# Stepwise mutation of a minibinder against an SRPBCC domain-containing protein

The target was an SRPBCC domain-containing protein from Burkholderiaceae.

Target sequence: MNADVLIDRPPADVWKVISDSAAYSDWNPFITRVDGDFREGATIRIVLGAGTDSMVFKPTVLVVRPEKDLCWRGSVWVRGVFDGTHCIRLTALANGTHLEQTETFSGLLAGRLTKDVIQETRREFQAMNTAVKRRAEANPS

Starting binder sequence: DEKDLAKIILAAAKEVKEKNKGKGGKKTEEEKEKMVEELFKILSEKFPNASKAQLRFLARILIN

A model of the two together, with the target as the first chain:
Amino acid sequence: MNADVLIDRPPADVWKVISDSAAYSDWNPFITRVDGDFREGATIRIVLGAGTDSMVFKPTVLVVRPEKDLCWRGSVWVRGVFDGTHCIRLTALANGTHLEQTETFSGLLAGRLTKDVIQETRREFQAMNTAVKRRAEANPS
Amino acid sequence: DEKDLAKIILAAAKEVKEKNKGKGGKKTEEEKEKMVEELFKILSEKFPNASKAQLRFLARILIN
Repeated sequence: MNADVLIDRPPADVWKVISDSAAYSDWNPFITRVDGDFREGATIRIVLGAGTDSMVFKPTVLVVRPEKDLCWRGSVWVRGVFDGTHCIRLTALANGTHLEQTETFSGLLAGRLTKDVIQETRREFQAMNTAVKRRAEANPS
Repeated sequence: DEKDLAKIILAAAKEVKEKNKGKGGKKTEEEKEKMVEELFKILSEKFPNASKAQLRFLARILIN
């Protein structure tokens, strides 16, 4: 599952936005809060959504490659039943950055996702991608 | 045992879907939300110590 966006700023400017875990509540319509630091091996606390529909989970940060990749992996409930690996990948372009957000589902229920949930999740990724673009382009340097 | 837990969840989801299958056409958002709530109640009864937010999220994933 993926969604992407073209951002009219170099990867360093985009990385500044996505790597600042404390600021996620200021701009991110999908991942509304992150507690902890994006450091490989660290456990962080992530809130998806807002209000009564919000969901908290505590993934492990897998990959932190400045200006390139940020990945984490967590379980919705019981490890091995339904797990997700989330990655944000940046690719430098001549005049900007291509940002791709991916989610890979694994575990015993991974093959049971409905088409409507996949489409809804893609819309959330697109909303986040738009917000990253706006924030990176509004605060160049 | 995550395998047994997954089987319980899948069986409950299948039961809810079969119960609501007999009418053709697209399901409204109201009908989907009713199915989500029905599955959530079943999961809550089977896993009373599990987080309600997590069980409701699983129900949405499996129905919607």

All structures and outcomes described here were predicted by computation, and none was measured in an experiment.

1. Leucine in place of Ile61, in the binder's third helix, left predicted binding essentially unchanged. Both side chains lay against target Phe82 and Leu113, and leucine also reached target Arg112. Elsewhere, binder Phe57 and Asn64 gained packing, while binder Ala6 and Ile9 lost touch with target Leu109. The hydrophobic patch appeared to accept either isomer, and the starting design remained the incumbent.

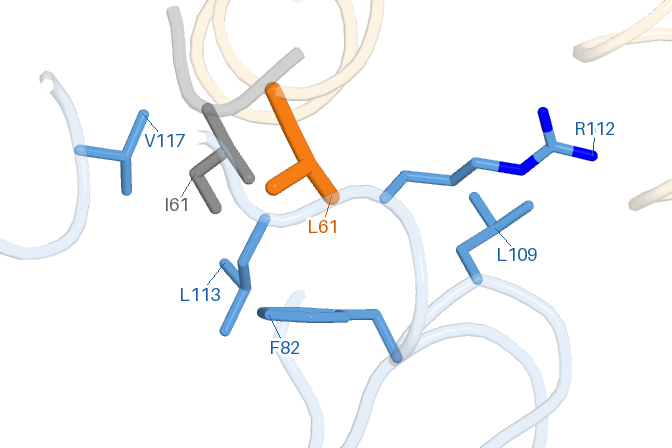
Leucine (orange) in place of binder Ile61 (gray), with target Phe82, Leu109, Arg112, Leu113 and Val117 in blue. The close-ups each come from a single predicted structure, whose polar contacts are dashed; the discussion ignores those that don't recur across predictions.

2. With arginine in place of Lys21, in the first helix, predicted affinity stayed about level. Neither residue made a lasting contact with the target, and the positive charge was conserved, which probably explains the lack of effect. The mutation was not kept.

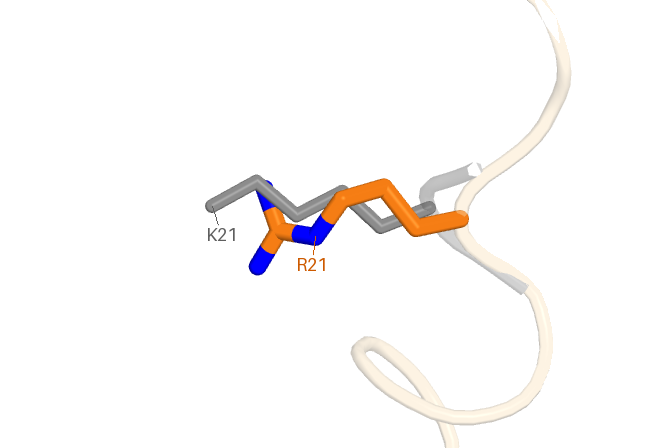
Arginine in place of binder Lys21, with the old binder laid onto the new pose and no target residue near enough to draw.

3. Serine in place of Leu10, also in the first helix, made no appreciable difference to predicted binding. Leucine had rested against target Leu109 and Arg112, whereas serine formed a hydrogen bond to Arg112. This polar interaction may have offset the lost hydrophobic contact. The incumbent was retained.

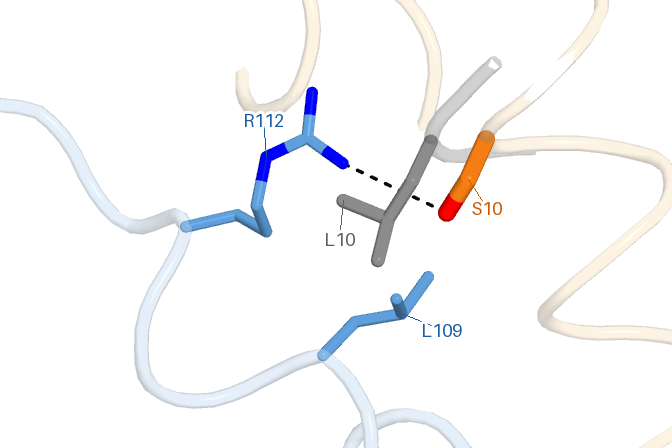
Serine in place of binder Leu10, with target Leu109 and Arg112.

4. The design with serine in place of the C-terminal Asn64 was, by the model, about as likely to bind as the incumbent. The asparagine's backbone had formed hydrogen bonds to target Thr114 and the backbone of target Val117, while serine simply leaned against Thr114. Those terminal bonds seemed to contribute little, and the mutation was set aside.

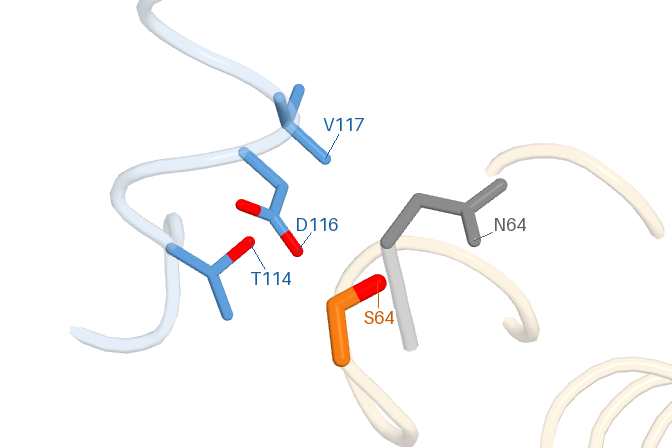
Serine in place of binder Asn64, with target Thr114, Asp116 and Val117.

5. Valine in place of Ala6, in the first helix, made predicted binding much stronger. Alanine had touched target Leu108 and Leu109; valine kept both and extended to target Val81. Its branched side chain probably filled a hydrophobic space that a methyl group had left partly empty. The surroundings also adjusted: binder Gln54 gained a hydrogen bond to the backbone of target Trp77, and binder Phe57 met target Phe82, although binder Ile9 and Leu10 lost contact with Leu109. This design became the incumbent.

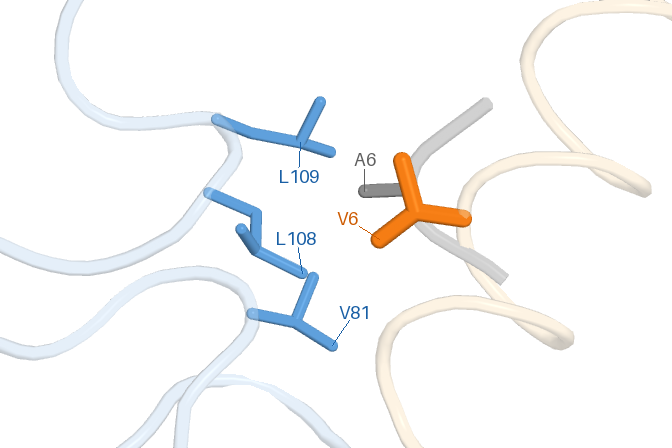
Valine in place of binder Ala6, with target Val81, Leu108 and Leu109.

6. Proline in place of Ser51, in the loop before the third helix, gave about the same predicted affinity as the new incumbent. Serine had no persistent target contact, and proline only grazed target Trp77. Binder Ala50 and Gln54 gained contact with that tryptophan while binder Leu58 lost it, suggesting that packing was merely redistributed. The proline was not carried forward.

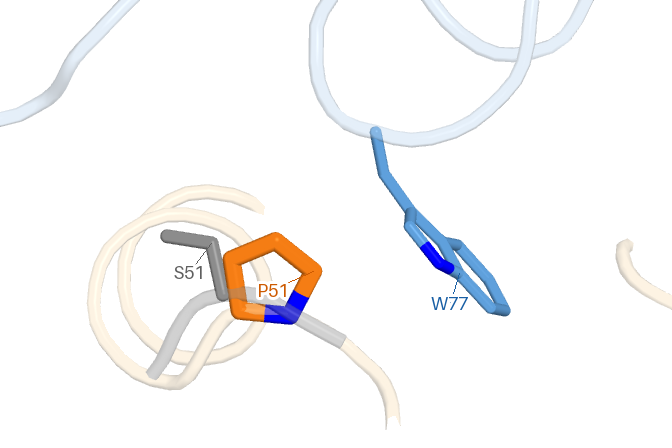
Proline in place of binder Ser51, with target Trp77.

7. With isoleucine in place of Ala53, in the third helix, predicted affinity fell sharply. Either residue contacted target Met55, so the added bulk brought no new partner. Meanwhile, target Trp77 lost its backbone hydrogen bond with binder Gln54 and its contact with binder Leu55. A side chain branching so close to the backbone may have nudged the helix out of position. The mutation was rejected.

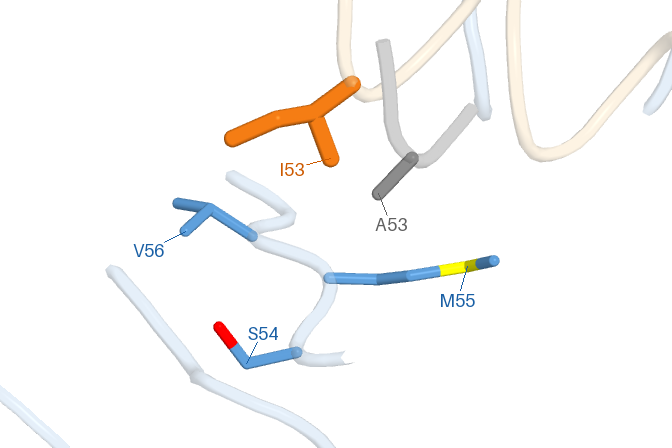
Isoleucine in place of binder Ala53, with target Ser54, Met55 and Val56.

8. Isoleucine in place of Gln54, the next residue in that helix, weakened predicted binding. Glutamine had lain against target Val76 and hydrogen-bonded to the backbone of target Trp77. Isoleucine touched both residues, but its hydrocarbon side chain could not form the bond, which was the likely cost. The incumbent kept its glutamine.

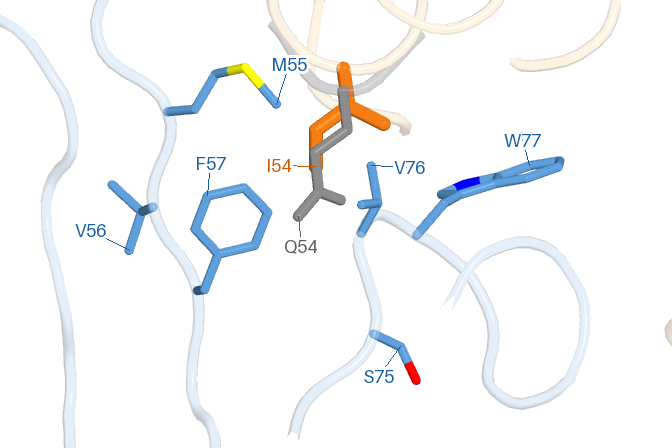
Isoleucine in place of binder Gln54, with target residues including Met55, Val56, Val76 and Trp77.

9. Alanine in place of Leu62, near the end of the third helix, was predicted to stabilize the complex. The leucine side chain had contacted target Leu109; with alanine, the backbone formed a hydrogen bond to target Arg112 instead. Binder Leu10 regained its contacts with Leu109 and Arg112, and binder Ala50 met target Trp77. Removing bulk may have let the binder settle more closely. This design, carrying Val6 and Ala62, became the incumbent.

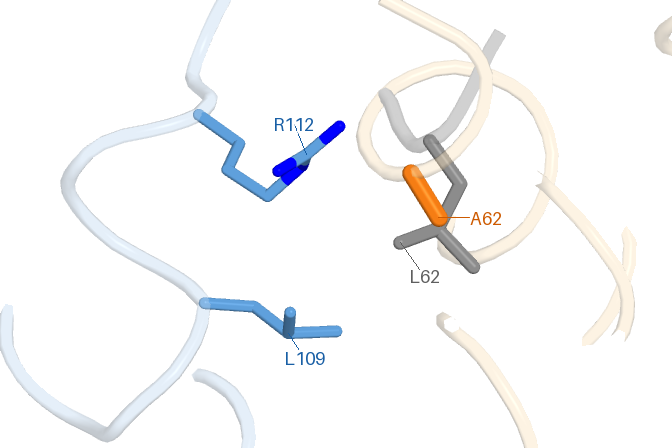
Alanine in place of binder Leu62, with target Leu109 and Arg112.

10. Predicted binding was greatly reduced by histidine in place of binder Phe57, in the third helix. The phenyl ring had spanned target Val76, Phe82 and Val117. Histidine kept Val76 and touched target Met55 but lost Phe82 and Val117, and the salt bridge between binder Arg60 and target Glu120 disappeared. The smaller, more polar ring was probably a poor match for this hydrophobic surface, and it was discarded.

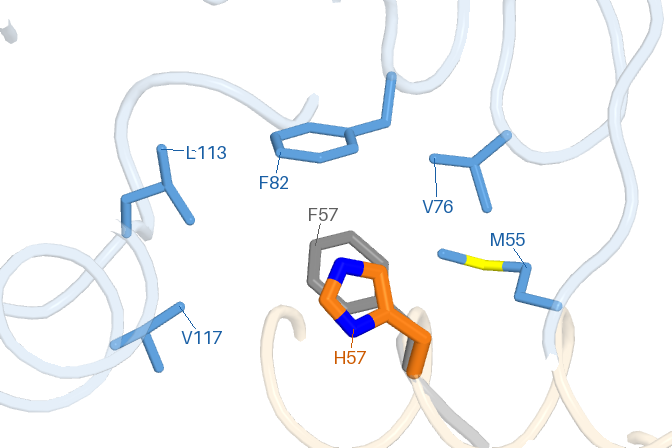
Histidine in place of binder Phe57, with target Met55, Val76, Phe82, Leu113 and Val117.

11. Leucine in place of Ala50, in the loop before the third helix, made the design far less likely to bind, by the model. Like alanine, it contacted target Trp77. However, binder Gln54 lost its packing against target Met55 and Val76, and traded a hydrogen bond to the backbone of target Val56 for one to that of Val76. The larger side chain may have acted as a wedge beside the tryptophan. The incumbent stood.

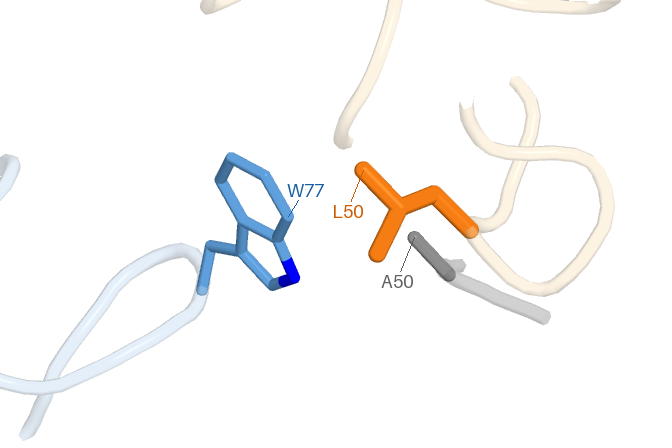
Leucine in place of binder Ala50, with target Trp77.

12. Glutamine in place of Ala53 left predicted affinity about where it was. Contact with target Met55 gave way to a hydrogen bond to the backbone of target Thr52, and binder Arg60 lost its salt bridge to target Glu120. Set beside step 7, this suggested that the position could accommodate a long, flexible side chain more readily than a β-branched one. Alanine was retained.

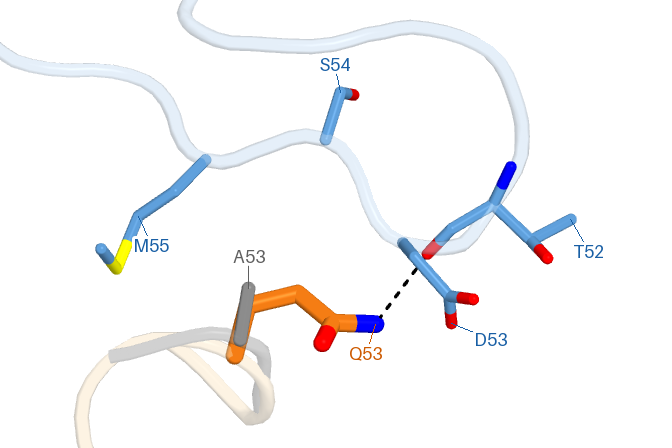
Glutamine in place of binder Ala53, with target Thr52, Asp53, Ser54 and Met55.

13. Leucine in place of Ile61, now alongside Val6 and Ala62, again had little effect on predicted binding. It preserved contact with target Phe82 and Leu113 and exchanged target Leu109 for Arg112, to which its backbone also hydrogen-bonded. The salt bridge from binder Arg60 to target Glu120 was lost. As in step 1, the isomers appeared interchangeable, and the incumbent was unchanged.

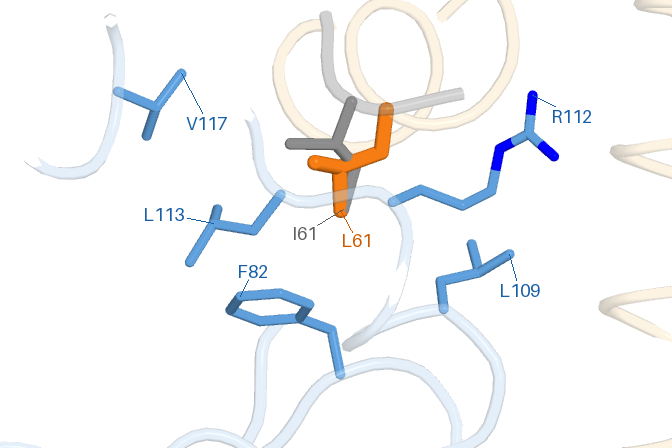
Leucine in place of binder Ile61, with target Phe82, Leu109, Arg112, Leu113 and Val117.

14. Tyrosine in place of Leu5, in the first helix, was predicted neither to stabilize nor to destabilize the complex appreciably. Both residues sat against target Trp77 and Val78, although with tyrosine present binder Ile9 no longer reached Trp77. There seemed to be room for an aromatic ring but no net benefit from it, and leucine stayed.

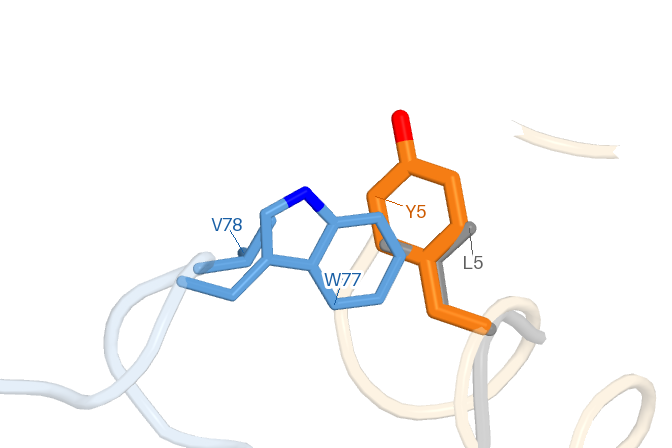
Tyrosine in place of binder Leu5, with target Trp77 and Val78.

15. Predicted affinity fell with phenylalanine in place of Gln54. In the incumbent, glutamine touched target Met55 and Val76 and hydrogen-bonded to the backbones of target Val56 and Trp77. The ring made broad contact with target Met55, Phe57, Val76 and Trp77 but supplied no hydrogen bonds. Together with step 8, this implied that extra hydrophobic packing could not replace the amide's pairing with the target backbone. The mutation was dropped.

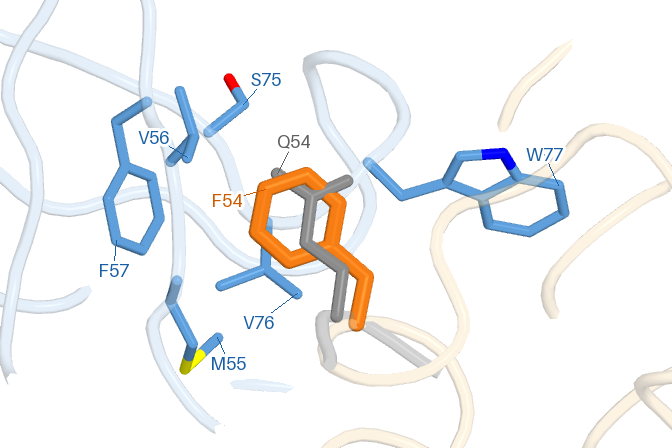
Phenylalanine in place of binder Gln54, with target Met55, Val56, Phe57, Ser75, Val76 and Trp77.

16. Leucine in place of Phe47, in the loop following the second helix, was predicted to destabilize the complex. Leucine still touched target Trp77, but binder Ile9 lost that contact, and binder Gln54 lost its interactions with target Met55 and the Val56 backbone. The aromatic ring may have held the tryptophan in an arrangement that suited these neighbours. Phenylalanine was kept.

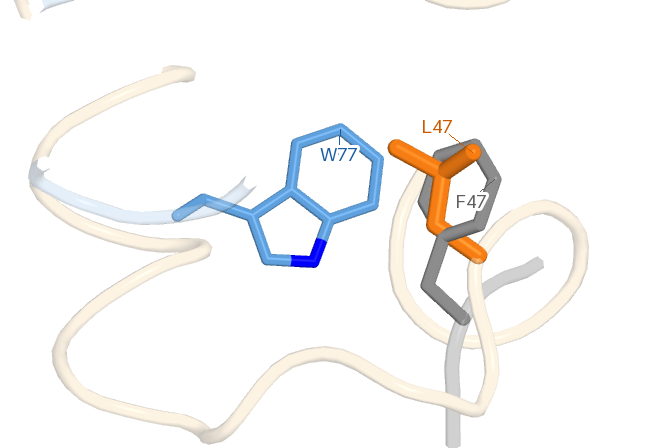
Leucine in place of binder Phe47, with target Trp77.

17. With serine in place of Leu58, in the middle of the third helix, predicted binding was far weaker. Leucine had nestled among target Val76, Trp77 and Val81. The mutant could not be placed reliably on the target, so its contacts could not be interpreted. A small polar residue plausibly deprived the interface of a central hydrophobic anchor. The incumbent remained.

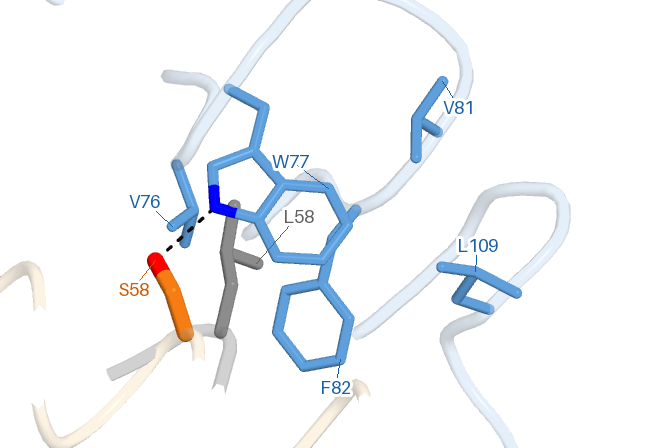
Serine in place of binder Leu58, with target Val76, Trp77, Val81, Phe82 and Leu109.

18. Isoleucine in place of Phe47 reduced predicted binding. Contact with target Trp77 persisted, but binder Gln54 again parted from target Met55 and the Val56 backbone, and binder Lys3 lost target Leu108. The resemblance to step 16 suggested that a smaller aliphatic side chain could not stand in for the broad, flat ring. This mutation was also rejected.

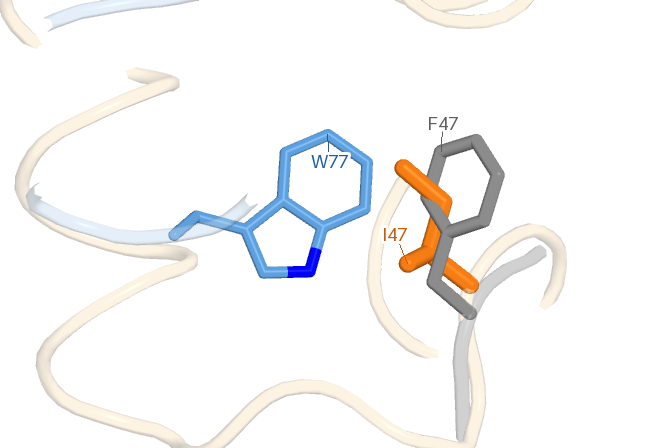
Isoleucine in place of binder Phe47, with target Trp77.

19. Glutamate in place of Lys3, near the start of the first helix, left predicted binding much the same. Both residues lay against target Leu108, and no other contact changed. The interaction probably relied on the side chain's methylene groups more than on its charge. The incumbent was not replaced.

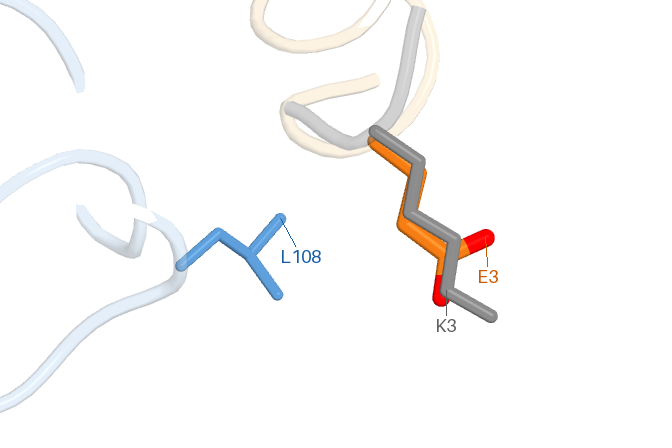
Glutamate in place of binder Lys3, with target Leu108.

The best design overall came from step 9, with valine in place of Ala6 and alanine in place of Leu62. Its predicted binding was much stronger than that of the starting design, and its interface was modelled with confidence.

Final binder sequence: DEKDLVKIILAAAKEVKEKNKGKGGKKTEEEKEKMVEELFKILSEKFPNASKAQLRFLARIAIN

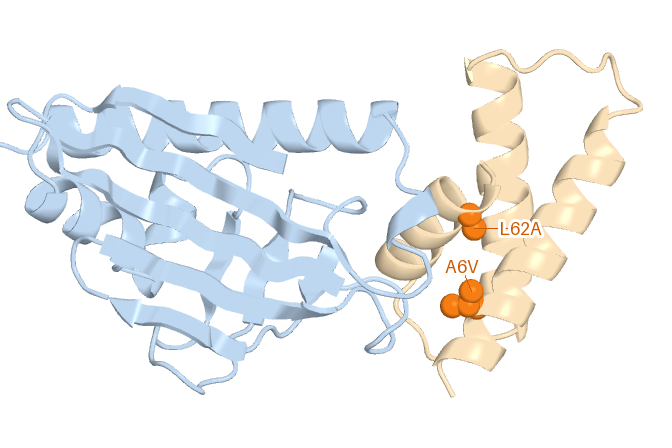
The final complex, with the target in pale blue, the binder in pale orange and binder Val6 and Ala62 as orange spheres.

Taken together, the predictions favored a binder whose first and third helices covered the hydrophobic target surface formed by Val76, Trp77, Val81, Phe82, Leu108, Leu109 and Leu113. On the binder, they favored valine at position 6 to reach target Val81, an aromatic ring at 47 beside target Trp77, and large nonpolar side chains at 57 and 58, here phenylalanine and leucine. The clearest polar preference was for glutamine at binder position 54, hydrogen-bonded to the backbones of target Val56 and Trp77. Alanine was preferred to leucine at binder positions 50 and 62, whereas positions 3, 5, 10, 21, 51, 61 and 64 tolerated the substitutions tried without a clear gain. The changes to avoid, by the model, were added bulk at binder position 50, a β-branched residue at 53, hydrophobic replacements at 54, aliphatic ones at 47, and smaller, more polar residues at 57 or 58.